The target was a SnoaL-like domain-containing protein from Actinomycetota.

Target sequence: MGSDDVETVRSIYEAFARGDVDAVFAAMVDDIEWDESPGMPYGGVYHGREEIVSKVFGPILTDVDGFTAEPDEILPLGEDRVFAQGRHGGRGARGPVDARFVHLWTVRDGKVTRYQQLADTQRFREAVGR

Starting nanobody, numbered sequentially: QVQLVESGGGLVQPGGSLRLSCVASGFTFGFTVMNWFRQAPGKEREFVAGVFIGENFAYYADSVKGRFTVSRDDAKNTVYLQMNSLKPEDTGVYYCKRGRIGGINNLWGQGTQVTVSS

In silico complex, binder last:
Amino acid sequence: MGSDDVETVRSIYEAFARGDVDAVFAAMVDDIEWDESPGMPYGGVYHGREEIVSKVFGPILTDVDGFTAEPDEILPLGEDRVFAQGRHGGRGARGPVDARFVHLWTVRDGKVTRYQQLADTQRFREAVGR
Amino acid sequence: QVQLVESGGGLVQPGGSLRLSCVASGFTFGFTVMNWFRQAPGKEREFVAGVFIGENFAYYADSVKGRFTVSRDDAKNTVYLQMNSLKPEDTGVYYCKRGRIGGINNLWGQGTQVTVSS
């Protein structure tokens, strides 16, 4: 149960790292809720693949060369959530991103239903210059 | 050699149309974002529009939604920006840019000038 959800989330990070966005969204429900920290340039709550790609992934890849999200730990958190903490990498217009993150994933029936990022928004904004 | 070359810019009257091309060479599309940026004199580069290659999903800055369309021709390794209902504030140098997850450097073209004036 909890270990299955951790492996689901781990597979998402692995898919993201290889650029397999189809695999990323295949692990999620169609109406996935994606909550970006308000302090990020991409801050907001988005629903579904189209919003996430257009409001989050697209802008991040526009601002940051070689963007990465590399978890250091992926742990079960209660009954239906997964905690991940790690570091964003890549280079913005003003310097390296090098911002820590926490991601909270809600997993129901083997699919992610909600994602929330808490991040070092100051480092991120300083790197991208906006 | 890895490069991006923009073309199709020019002088056009307000309300007119232009189609920009960005020809890519020397790399294979993986999961890639191909973006259009523009820079007006005295201003910083700003995002205009882009396409997520793996998704075949286009996205736009609010200022150009409904007027600009991004498309691509994979056989020609080319991304297009169709610009309709052009306004003087669309004036600037238009750049094509490649972005990748975890990948190697951003790649920028040299730009093509678009001037909208009567």

All structures and outcomes here were computed from models of the interface rather than measured.

## Candidate 1: G30L

G30, in the binder's CDR1, had no consistent contact with the target. Introducing G30L was predicted to lower binding. The variant could not be placed reliably, so contacts offered no explanation, though the loop may need glycine's flexibility. The parent sequence was kept, as it was whenever a candidate failed to beat it.

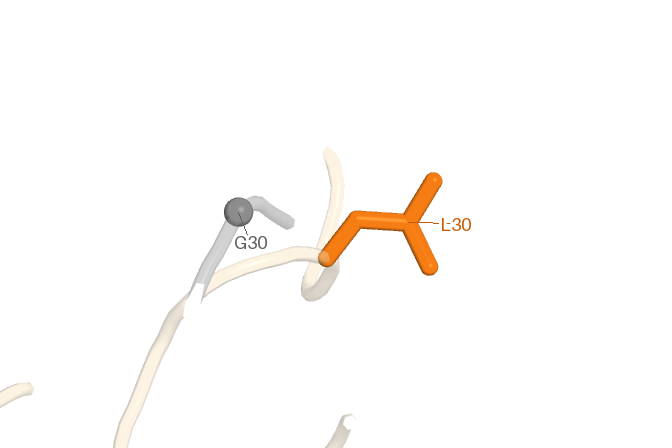
G30L laid onto the parent's pose, with no target residue near enough to draw (close-ups show the old side chain gray, the new orange and target residues blue). Each close-up shows one of several predicted models, with close polar atoms joined by dashes; some don't hold up in repeat predictions, and the text doesn't count them.

## Candidate 2: E55R

E55 in CDR2 formed a salt bridge with target R49, lay against V21 and sat near the like-charged D22. For E55R, expected binding was weaker than the parent's. No convincing complex emerged. Arginine might have suited target D22, but trading attraction to R49 for repulsion probably cost more.

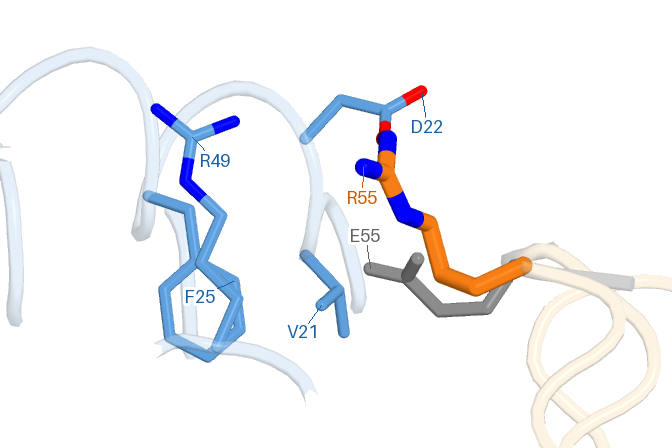
E55R with target V21, D22, F25 and R49.

## Candidate 3: N56S

Next along CDR2, N56 had no regular partner on the target. With N56S, predicted binding was essentially unchanged. Serine found no partner either, and although some packing shifted elsewhere, this side chain seemed to matter little.

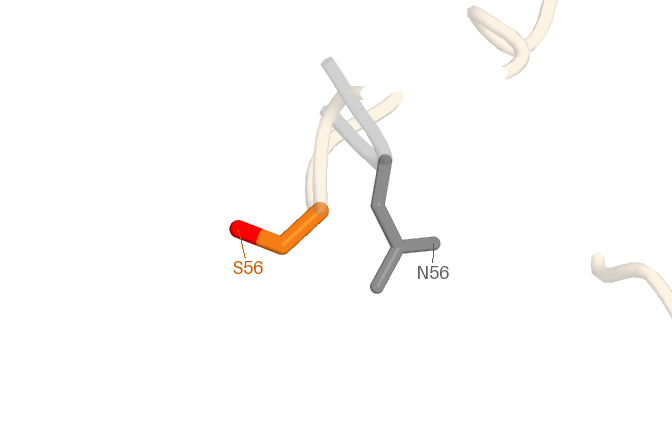
N56S, with no target residue close enough to show.

## Candidate 4: G102T

G102 in CDR3 made a main-chain hydrogen bond to the backbone of target F67. G102T made modelled binding weaker. The binder's placement became uncertain; a β-branched residue plausibly fits poorly where two backbones approach so closely.

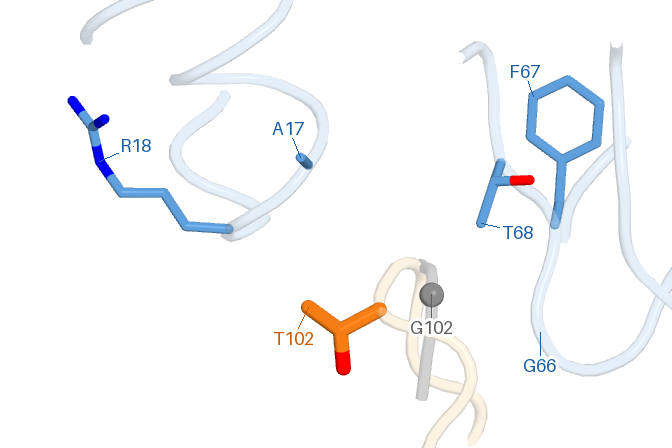
G102T with target A17, R18, G66, F67 and T68.

## Candidate 5: N35T

The binder's N35 rested against target T62 and hydrogen-bonded to it. Against the parent sequence, N35T roughly tied on predicted affinity. Threonine lost hold of T62, the pose shifted, and binder V33 left target L61. Binder K97 moved its hydrogen bond from the backbone of target T62 to that of L61, so the interface may have compensated by resettling.

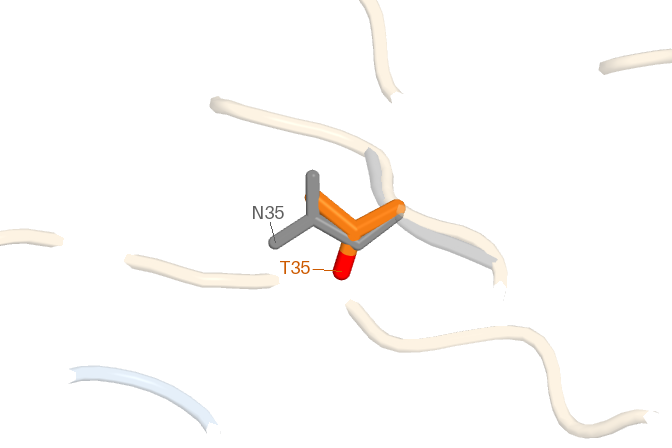
N35T, with the old binder laid onto the new pose and no target residue near enough to draw.

## Candidate 6: F52V

F52 in CDR2 pressed against the target's hydrophobic V53, F57 and L61. Introducing F52V was predicted to raise binding, and it entered the parent sequence. Valine kept only V53, but binder F31 now reached target F57 and binder F47 met target T62, while binder E55 and Y59 gave up some packing. Removing the ring may have let neighbouring side chains seat better on this helical surface.

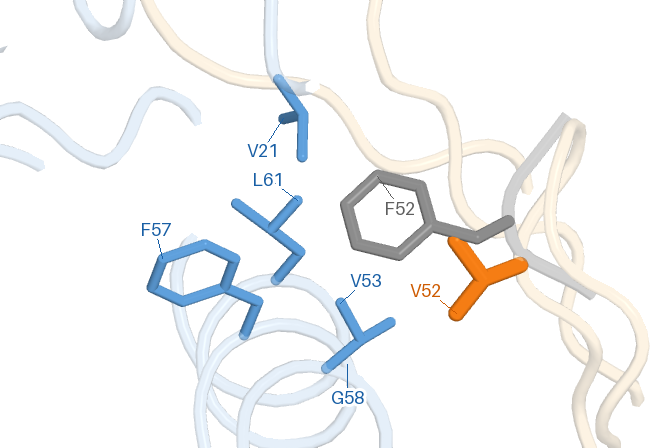
F52V with target V21, V53, F57, G58 and L61.

## Candidate 7: G99I

G99 in CDR3 only grazed target L61. For G99I, expected binding was far weaker than the parent's. The model gave no trustworthy arrangement of the two chains. Probably there was no room for isoleucine, or the loop needed a conformation that favors glycine.

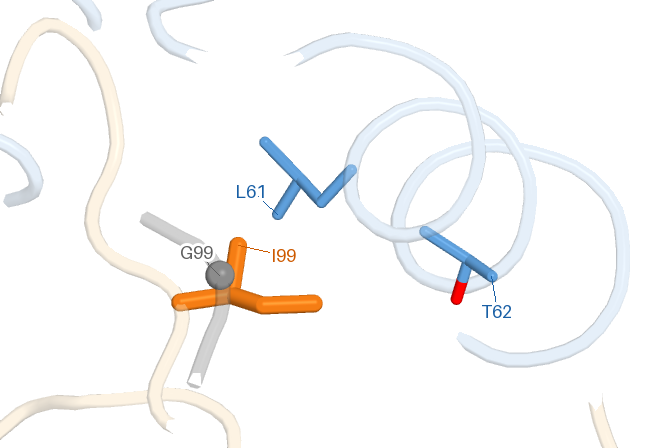
G99I with target L61 and T62.

## Candidate 8: F57Y

The binder's own F57, in CDR2, lay across target V53 and S54. With F57Y, computed binding stayed about the same. Tyrosine kept S54 and exchanged V53 for E50, suggesting that either ring could cover this partly polar stretch of helix.

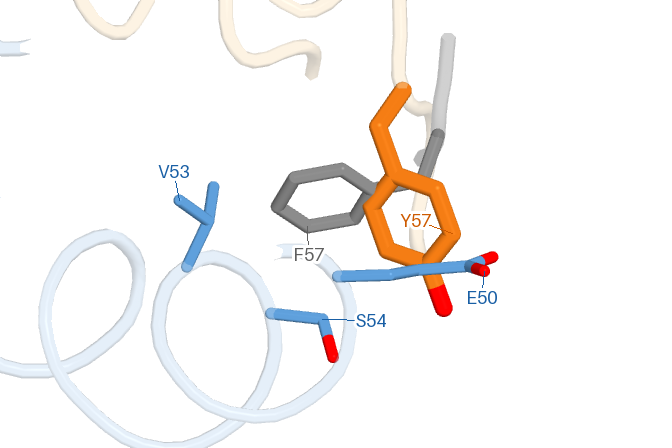
Binder F57Y with target E50, V53 and S54.

## Candidate 9: G103L

G103 in CDR3 just brushed target G66. G103L made no appreciable difference to predicted binding. Leucine formed a backbone-to-backbone hydrogen bond with G66 but added no packing, so its side chain was apparently tolerated without being used.

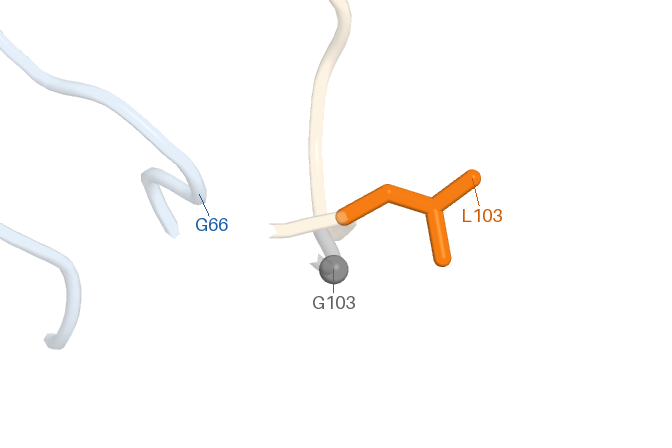
G103L beside target G66.

## Candidate 10: V33I

V33 in CDR1 sat against target L61. Compared with the parent sequence, V33I lost on predicted affinity. Isoleucine still touched L61, but binder F31 no longer did. The extra carbon may have crowded that ring off their shared partner.

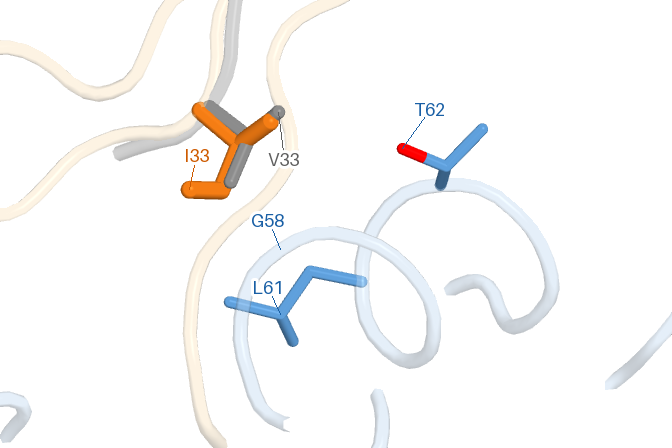
V33I with target G58, L61 and T62.

## Candidate 11: N105E

N105 in CDR3 made no lasting target contact. Introducing N105E raised predicted binding, and the replacement was carried forward. Glutamate only skimmed target D65 and G66, which hardly explained the gain, particularly beside another acid. The effect may have come through the loop: the backbone bond to target F67 passed from binder G102 to G103, and binder I101 reached target V21. Elsewhere, binder F57 slipped off target V53.

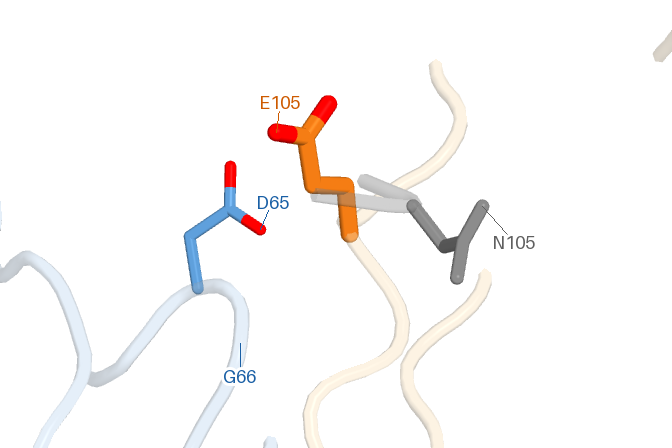
N105E with target D65 and G66.

## Candidate 12: I101L

I101 in CDR3 nestled among target F16, G19, V21 and L61. For I101L, expected binding was much stronger than the parent's, and this candidate became the parent sequence. Leucine released V21 but kept the others. Binder F31 gained a main-chain hydrogen bond to target G19, and binder F57 returned to target V53. Since the two side chains are equal in size, shape was the likely cause: branching farther from the backbone may have let the binder sit more snugly.

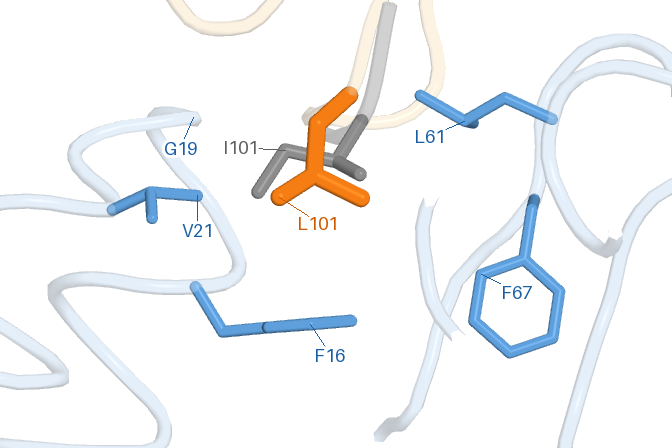
I101L with target F16, G19, V21, L61 and F67.

## Candidate 13: G99T

The binder's G99 still made only glancing contact with target L61. With G99T, modelled binding deteriorated. Threonine did pack against L61, and binder K97 gained a salt bridge to target D65. However, K97 lost its hydrogen bonds to the backbone of target L61 and T62, and binder G103 lost its bond to target F67. As with isoleucine, a branched side chain here probably disturbed the seating of CDR3.

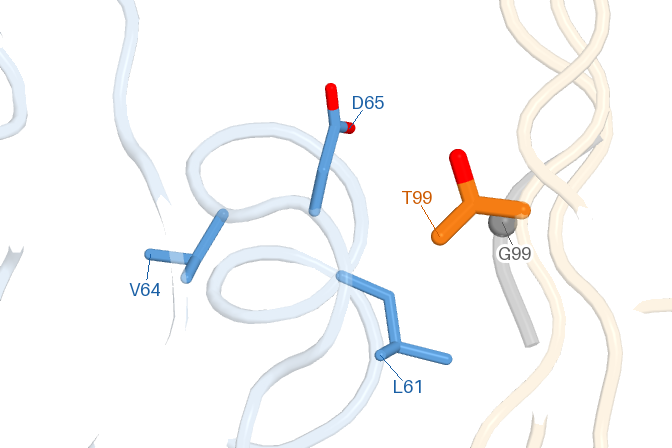
G99T with target L61, V64 and D65.

## Candidate 14: F57G

The ring of binder F57 covered target V53 and S54. F57G made predicted binding weaker. Glycine retained only a faint touch on S54. Given that tyrosine had been tolerated, lost ring packing was the likely reason.

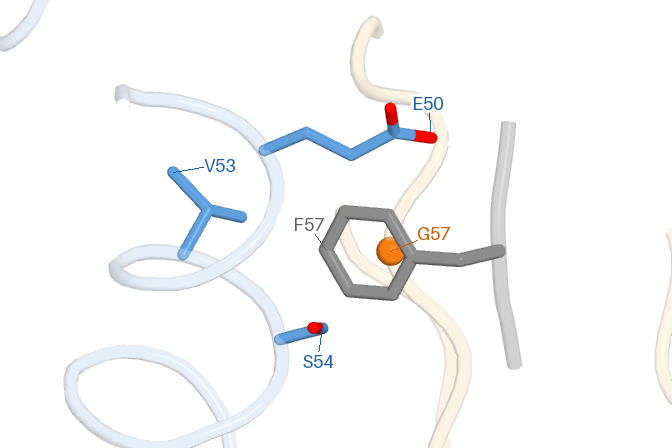
Binder F57G with target E50, V53 and S54.

## Candidate 15: N106P

N106 in CDR3 leaned on target D65 and hydrogen-bonded to it through its own backbone. Against the parent sequence, N106P lost on computed affinity. Proline kept the packing but not the bond, presumably because it has no amide hydrogen to donate. Binder F31, V33 and F57 also lost their respective links to target G19, G58 and V53, and a new salt bridge from binder K97 to target D65 evidently did not compensate.

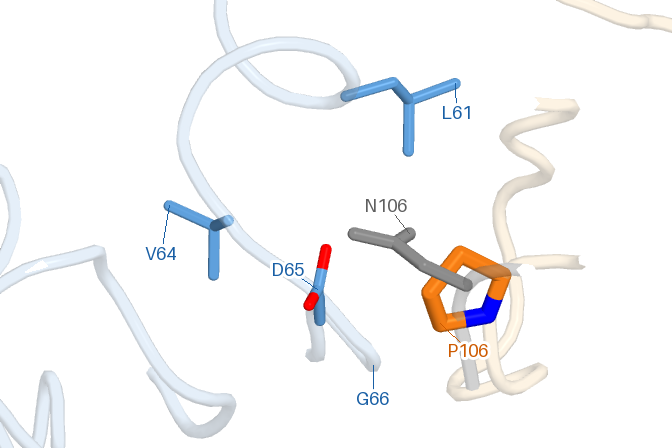
N106P with target L61, V64, D65 and G66.

## The final design and what the target wants

The best design carried F52V/I101L/N105E. It had a confidently modelled interface and was predicted to bind far better than the starting nanobody.

Final sequence: QVQLVESGGGLVQPGGSLRLSCVASGFTFGFTVMNWFRQAPGKEREFVAGVVIGENFAYYADSVKGRFTVSRDDAKNTVYLQMNSLKPEDTGVYYCKRGRLGGIENLWGQGTQVTVSS

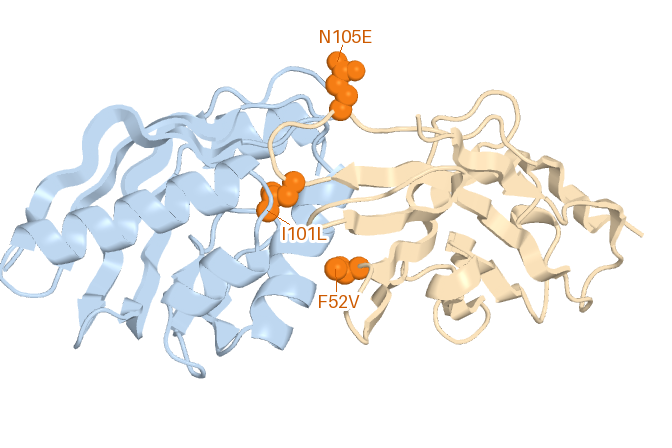
The final complex, with the target pale blue, the binder pale orange and the F52V/I101L/N105E side chains as orange spheres.

The predictions favor well-fitted hydrophobic side chains over the target's F16, V21, V53, F57 and L61. On the binder, that means leucine rather than isoleucine at 101, compact valines at 33 and 52 that seem to leave room for F31, and an aromatic ring at 57 against target V53 and S54.

Around this patch, they favor hydrogen bonds involving the main chain: binder F31 to target G19, K97 to target L61 and T62, G103 to target F67, and N106 to target D65. They also prefer glutamate at binder 55, opposite target R49, and at 105, where its role seems indirect. Binder N35, F37, F47 and Y59 surround target T62, although threonine was tolerated at 35.

The changes to avoid in the binder, on these predictions, are branched side chains in place of G30, G99 or G102, extra bulk at 33, a positive charge at 55, loss of the ring at 57, and proline at 106.